Side-chain replacements in an antibody Fv designed against a DNA binding protein

The target was a DNA binding protein, or possibly one domain of it, with the sequence: MLARLPNVHYGSHMTTKTVGELVSEAIATEDRSEAWVAEQVGMSPSTLRRRIRRGGDFTAPELMRIAHALHIAPVTLLPDEFLSRSA

The starting Fv had the sequence: VH: EVQLVESGGGLVQPGGSLRLSCAASGFTLSAVAIHWVRQAPGKGLEWVARIVTILGTTRYADSVKGRFTISADTSKNTAYLQMNSLRAEDTAVYYCAKKELGKYARFFDVWGQGTLVTVSS VL: DIQMTQSPSSLSASVGDRVTITCRASQDLDYDGYNSLAWYQQKPGKAPKLLIYWASTLQSGVPSRFSGSGSGTDFTLTISSLQPEDFATYYCQQGYDSPLTFGQGTKVEIK

Predicted complex (target, then binder):
Amino acid sequence: MLARLPNVHYGSHMTTKTVGELVSEAIATEDRSEAWVAEQVGMSPSTLRRRIRRGGDFTAPELMRIAHALHIAPVTLLPDEFLSRSA
Amino acid sequence: EVQLVESGGGLVQPGGSLRLSCAASGFTLSAVAIHWVRQAPGKGLEWVARIVTILGTTRYADSVKGRFTISADTSKNTAYLQMNSLRAEDTAVYYCAKKELGKYARFFDVWGQGTLVTVSS
Amino acid sequence: DIQMTQSPSSLSASVGDRVTITCRASQDLDYDGYNSLAWYQQKPGKAPKLLIYWASTLQSGVPSRFSGSGSGTDFTLTISSLQPEDFATYYCQQGYDSPLTFGQGTKVEIK
């Protein structure tokens, strides 16, 4: 694993995670199923899985709904490169 | 050598309070989730609460919501369970257990030896 | 909540016996291709000890006489040749969704 210094994330401290990976890890870390999250945010489970697999092609409102359903800060769903650009 | 050690159990009257500690060694609390699981005498395992220590997010069983508070002090590598308004049905051995932070790590790989809480007049 | 039902609640067996314990979940435990089911052993006065995760993966240091099988909603813990140290209570646990729940336990006693 090749890592930059990570910002705060769910899951392992990997600096190259996609939005999809971050969403999937947040769901797991918060002890939820993908099916439960899909229901909370108004998606089918298959749509949520597809979005995750495609690197996390969620809209901003979708990410906000996911973060709110999980009771986490939305910034935790953004990759390190979005957060560490000032370095 | 990864280890969890509970302390703070004892005898308390109904309506009383106790604070349990879960001291970790061999790993950093900020890298894991800490769960409390209890076992009433002669009964099975009941999940109580958990904290994802790096984020401070908490979850509670319905039976303890509003009465118990889980927290962590990463400088002491220790998690806590503050138990208020204790009831007789809270009598149990309380275990802390470690769960890795990963989408597939859905199990408790390390457990403490437990601390007994007895709630009795 | 996902209910976990173990069968039997207790059993008596002799050293050397093959022992099978079942665990049924109230819904499918498949999480992204992994069955989110773990097995624990607990001896009197001791903490639970992880035996198996992902339904069939043996935890490091656990004897190979322990095995897990099953998928979806139906799971089995097998002890191929029961040893004196295996007399304990066994619990299954689902990790699919909150709250994380345990089966009621199966007590394995010496005959």

All structures and binding effects described here were computed, and none was measured.

The first variant carried H:L29->I in CDR-H1. (H: and L: mark the heavy and light chains, target residues have no prefix, and each chain is numbered sequentially.) Relative to the reference, meaning the best design so far, the replacement was predicted to leave association with the target essentially unaltered. Neither leucine nor its isomer made a lasting target contact, and the starting design remained the reference.

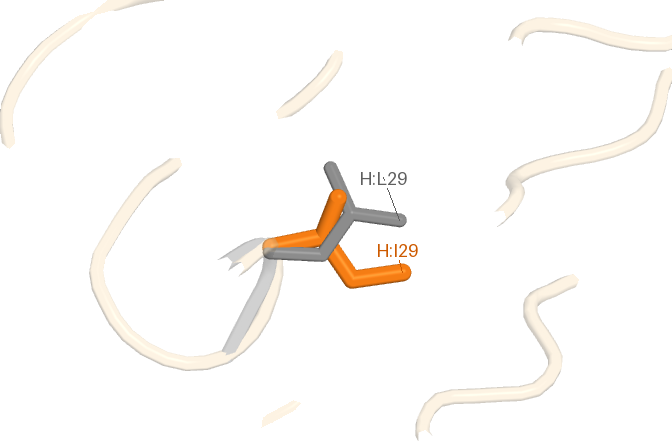
H:L29->I is shown with no target residue near enough to draw, in a scheme that colours old side chains gray, new ones orange and target residues blue. Each close-up shows one of several predicted models, with close polar atoms joined by dashes; a bond that most other predictions lack is treated as absent in the text.

The variant combining H:R106->N and L:Y31->F was predicted to bind much less strongly. In the reference, H:R106 of CDR-H3 lay against A28 and hydrogen-bonded to the R32 backbone, while L:Y31 of CDR-L1 rested on E34. The variant could not be placed reliably on the target. Arginine's reach or tyrosine's hydroxyl might have been missed, but the pair could not show which, and both replacements were discarded.

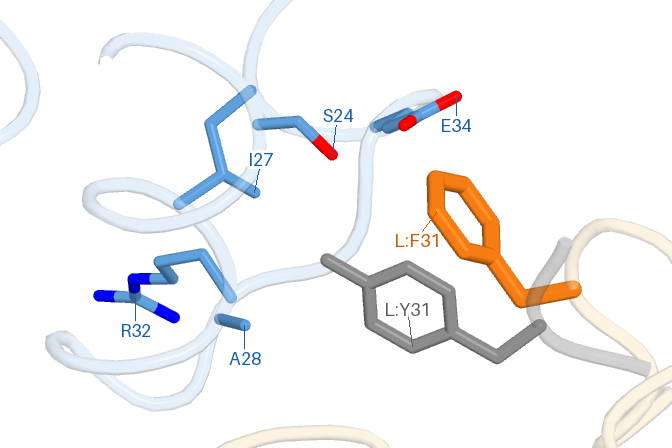
L:Y31->F is overlaid on the earlier design's pose, beside S24, I27, A28, R32 and E34.

Under H:L55->F and L:Y96->R, predicted binding was about the same. In CDR-H2, leucine had only grazed T76, whereas phenylalanine lay against A26, T29, E30, I72 and T76. In CDR-L3, however, arginine kept little of tyrosine's contact with S33, and the positive charge of H:R59 came close to that of R32. Gains and losses may have cancelled, and the reference stood.

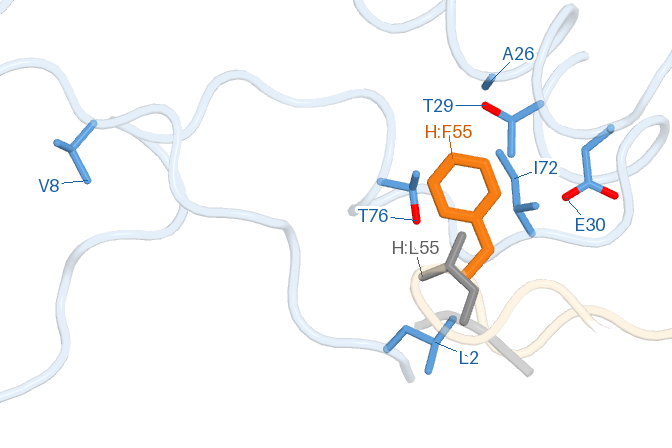
H:L55->F is shown among target residues including A26, T29, E30, I72 and T76.

Together, H:R59->M and L:Y34->K greatly strengthened the predicted association. H:R59 in CDR-H2 had formed a salt bridge with E30 and a hydrogen bond to the L70 backbone. Methionine gave these up and packed against R32. Position L:34 in CDR-L1 had no persistent contact with either side chain, but L:Y31 and L:S98 gained hydrogen bonds to the backbones of R32 and D31, respectively. A neutral, flexible side chain may have suited R32 better than another positive charge, although neither replacement was tested alone. This variant became the reference.

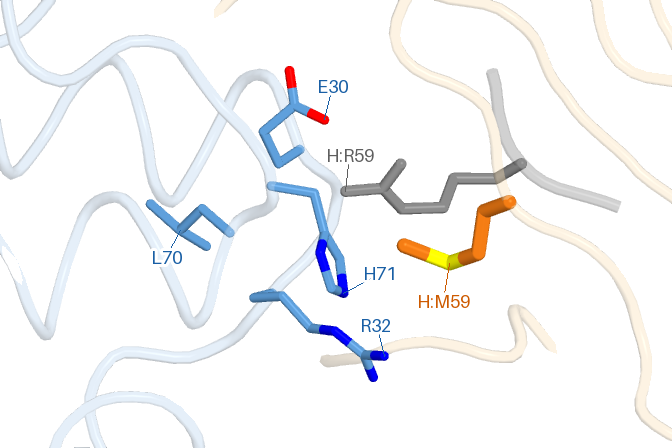
H:R59->M is shown with E30, R32, L70 and H71.

The H:H35->A variant was expected to bind about as strongly as this reference. The histidine, in CDR-H1, had only brushed D31, and alanine lost that contact. H:R106 gained a salt bridge with D31 and a hydrogen bond to the I27 backbone, while H:R50 stopped packing against E30. The histidine appeared dispensable, but its replacement offered no advantage and was not kept.

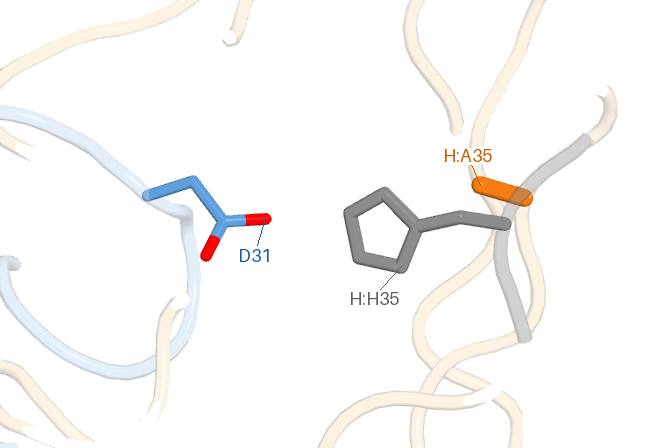
H:H35->A is shown with D31.

Under H:K99->R, predicted binding was worse. The CDR-H3 lysine had formed a salt bridge with D31. Arginine preserved it and added a hydrogen bond to the T29 backbone, and H:R106 gained one to the I27 backbone. These contacts did not explain the decline, though the bulkier guanidinium group may have fitted less comfortably. Lysine was retained.

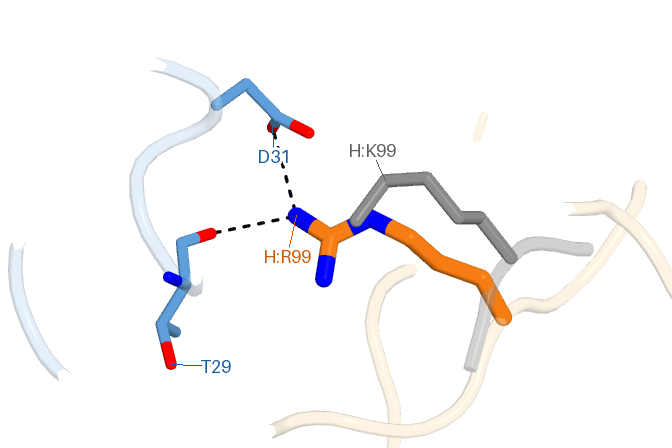
H:K99->R is shown with T29 and D31.

Relative to the reference, H:R50->Y with L:Y31->R sharply weakened the modelled association. H:R50 in CDR-H2 had formed salt bridges with E30 and D31, packed against E30 and hydrogen-bonded to its backbone. L:Y31 had bonded to the R32 backbone and rested on S33. No dependable complex emerged for the variant. Removing a positive charge from the acidic pair and introducing one near R32 were both plausible causes, and neither replacement was kept.

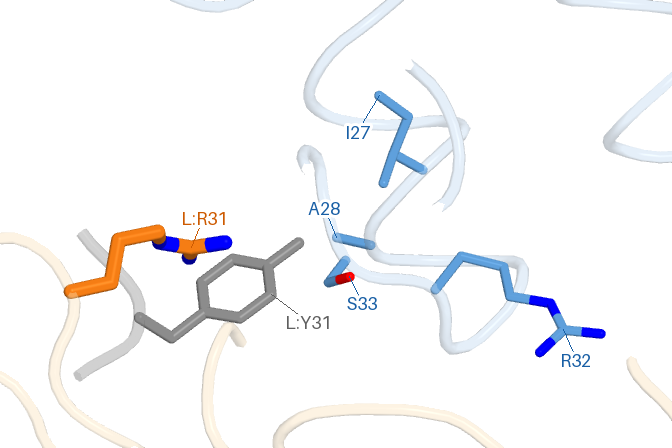
L:Y31->R is overlaid on the earlier design's pose, beside I27, A28, R32 and S33.

The variant with H:R106->N alone was predicted to bind far less strongly. In the current reference, this arginine hydrogen-bonded to the backbones of A28 and R32 and lay against A28 and D31, spanning the end of a target helix and the following loop. With asparagine, the binding position became uncertain. An amide can donate hydrogen bonds, but this one was probably too short, and it lacked the charge. The replacement was rejected, and it could by itself have accounted for the earlier result with L:Y31->F.

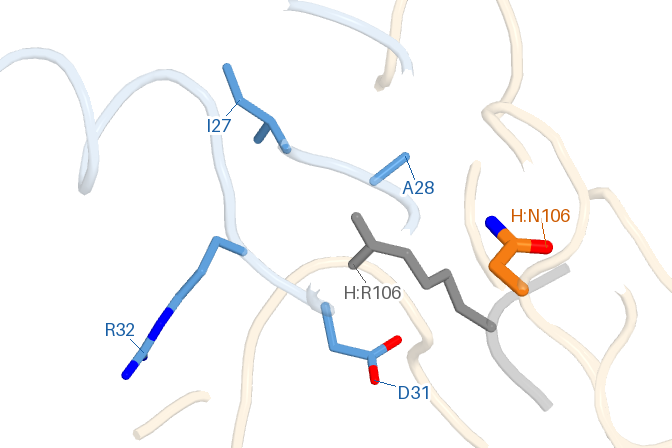
H:R106->N is shown with I27, A28, D31 and R32.

Under H:R106->D, computed binding was much worse, and again no reliable complex was obtained. Aspartate is short, cannot donate hydrogen bonds to backbone carbonyls, and would bring a negative charge near D31. Since neutral asparagine had also fared badly, the loss of arginine's reach and charge was a likelier common cause than repulsion. Arginine stayed.

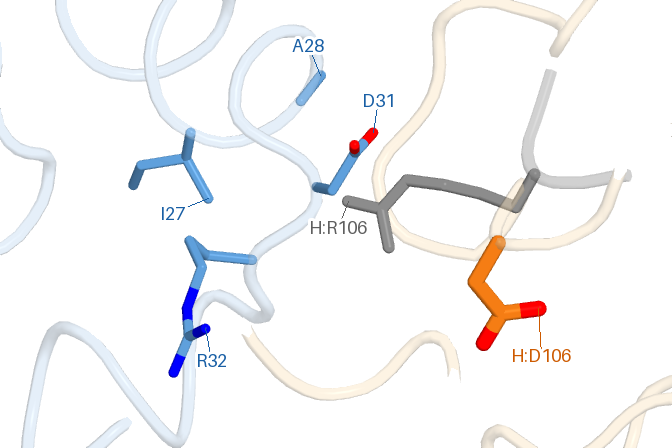
H:R106->D is shown with I27, A28, D31 and R32.

The replacement H:A105->S strengthened the predicted association relative to the reference. Neither residue at this CDR-H3 position held a contact with the target. Nearby, however, the backbone of H:G102 gained a hydrogen bond to T29, and that of H:K103 gained one to E25. Serine may have favored a loop conformation that presented its main chain to the target helix. The variant became the reference.

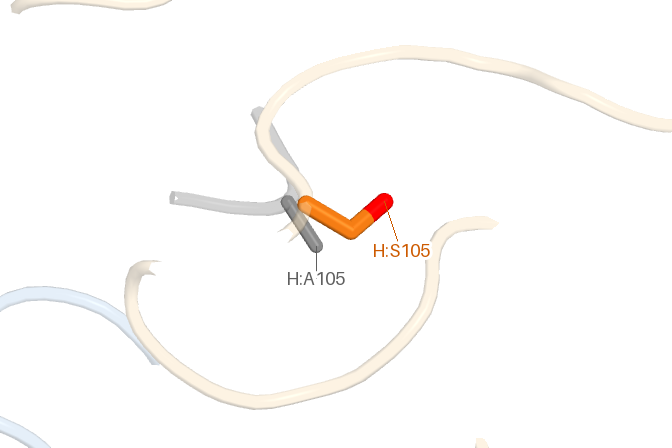
H:A105->S is shown with the old binder overlaid on the new pose and no target residue near enough to draw.

The variant carrying H:L55->T and L:L100->R was expected to bind less strongly. Threonine exchanged leucine's packing against A3 and L5 for a hydrogen bond to E30. In CDR-L3, arginine turned a marginal contact with D31 into a salt bridge. H:K103 also gained a hydrogen bond to S24, and L:S98 packed against R32. However, the recently acquired backbone bonds to T29 and E25 disappeared, as did the bond from H:R106 to A28. The new polar contacts apparently did not repay the lost packing and the disturbance of CDR-H3. Neither replacement was carried forward.

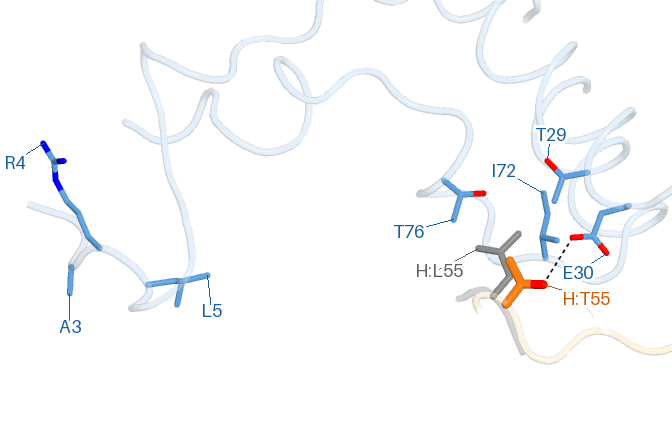
H:L55->T is shown among target residues including A3, L5, T29 and E30.

Under L:G95->S, predicted binding was better. This CDR-L3 position made no lasting target contact before or after, and the only gain was a hydrogen bond from H:K103 to S24. That bond had also appeared in the preceding variant, so it was an incomplete explanation. Serine is less flexible than glycine and may have steadied the surrounding loops. This variant became the reference.

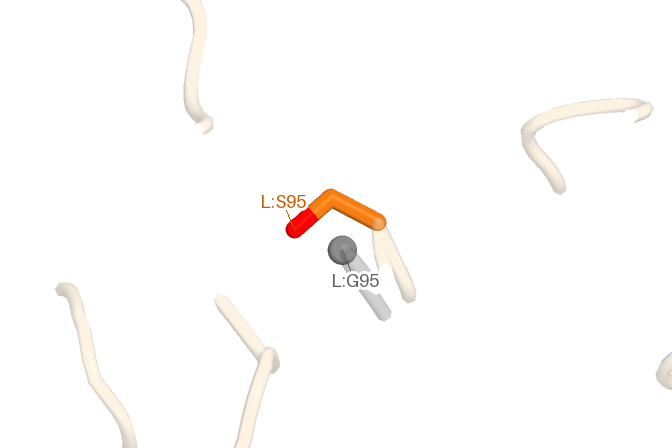
L:G95->S is shown with no target residue near enough to draw.

Compared with that reference, H:I54->F with L:L100->V greatly weakened the computed association. H:I54 in CDR-H2 had lightly touched A3 and R4, and L:L100 had lightly touched D31. Neither new side chain maintained a target contact. Such small losses did not explain so large an effect, and the responsible replacement could not be identified. Both were discarded.

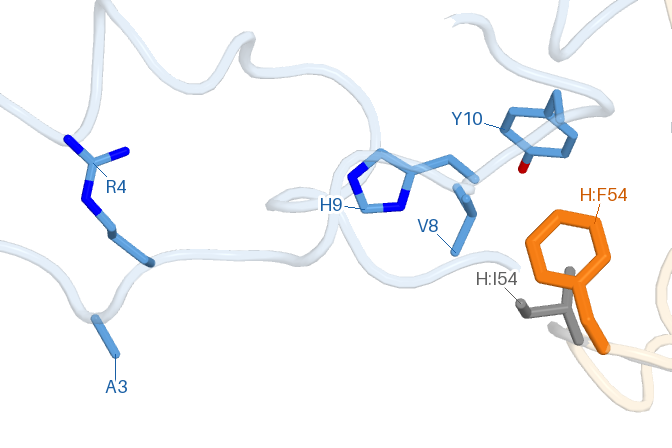
H:I54->F is shown with A3, R4, V8, H9 and Y10.

The variant with H:R50->S and L:Y96->F was predicted to bind much less strongly. Serine lost all of arginine's interactions with E30 and scarcely reached D31, whereas phenylalanine rested on S33 as tyrosine had. The backbone bond from H:K103 to E25 and a salt bridge between L:D32 and R53 also vanished. The contacts pointed to H:R50->S as the likelier cause, without isolating it. The reference was unchanged.

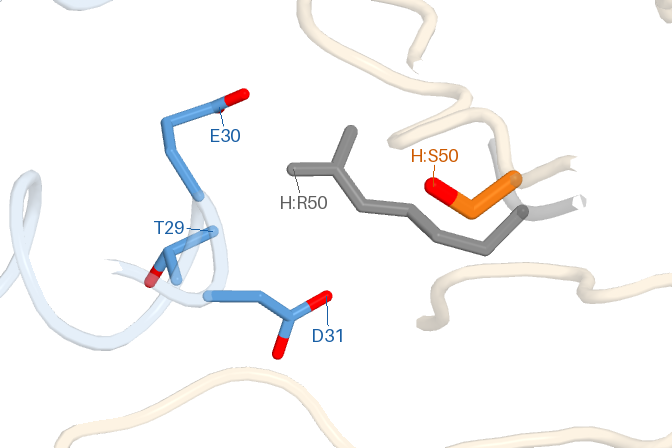
H:R50->S is shown with T29, E30 and D31.

Under H:R50->N alone, predicted binding was far worse, and the Fv found no well-defined position on the target. A short, neutral amide could not reproduce the salt bridges to E30 and D31. Together with the tyrosine and serine variants, this suggested that the acidic pair needed a long, positively charged partner here. The replacement was not kept.

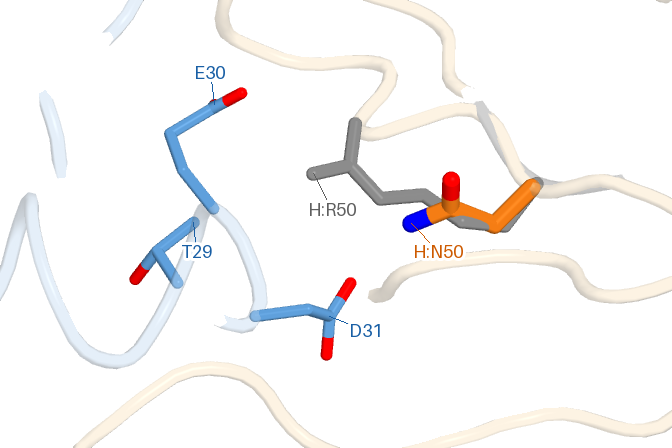
H:R50->N is overlaid on the earlier design's pose, beside T29, E30 and D31.

The best design thus carried H:R59->M, H:A105->S, L:Y34->K and L:G95->S. It was predicted to bind far more strongly than the starting Fv, with a confidently modelled interface. Its sequence was: VH: EVQLVESGGGLVQPGGSLRLSCAASGFTLSAVAIHWVRQAPGKGLEWVARIVTILGTTMYADSVKGRFTISADTSKNTAYLQMNSLRAEDTAVYYCAKKELGKYSRFFDVWGQGTLVTVSS VL: DIQMTQSPSSLSASVGDRVTITCRASQDLDYDGKNSLAWYQQKPGKAPKLLIYWASTLQSGVPSRFSGSGSGTDFTLTISSLQPEDFATYYCQQSYDSPLTFGQGTKVEIK

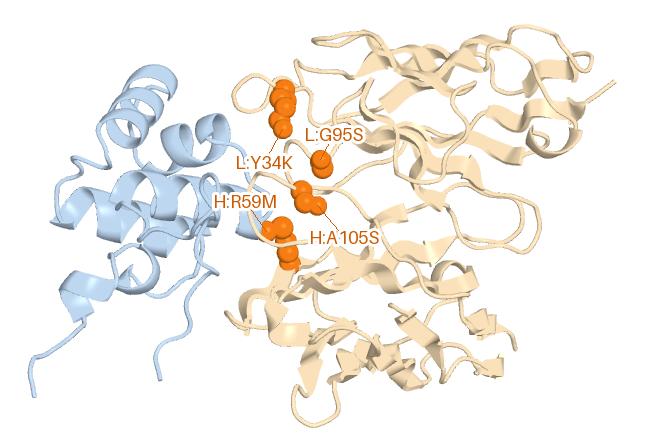
The final complex is shown with the target pale blue, the binder pale orange and the side chains that differ from the start as orange spheres.

The predictions favored a binder centred on the target helix from S24 to E30 and the loop from D31 to S33. The interface depended most clearly on arginine at H:50, facing E30 and D31, and arginine at H:106, reaching the backbone around A28. Lysine was preferred to arginine at H:99, opposite D31. Around these charges, the best design placed nonpolar side chains at H:52, H:55 and H:101 against T29, A3, L5 and P6, and neutral methionine at H:59 against R32. Tyrosines at L:31 and L:96 covered S33, while L:D32 and L:D97 paired with R53 and R32. Serine was favored at H:105 and L:95, probably for its influence on the loops.

The predictions argued against shortening or neutralizing either key arginine and, less directly, against crowding R32 with positive charge or losing the CDR-H3 backbone bonds to the helix. They gave no reason to add a hydrogen bond or salt bridge for its own sake, since variants that gained such contacts could still be predicted to bind less strongly.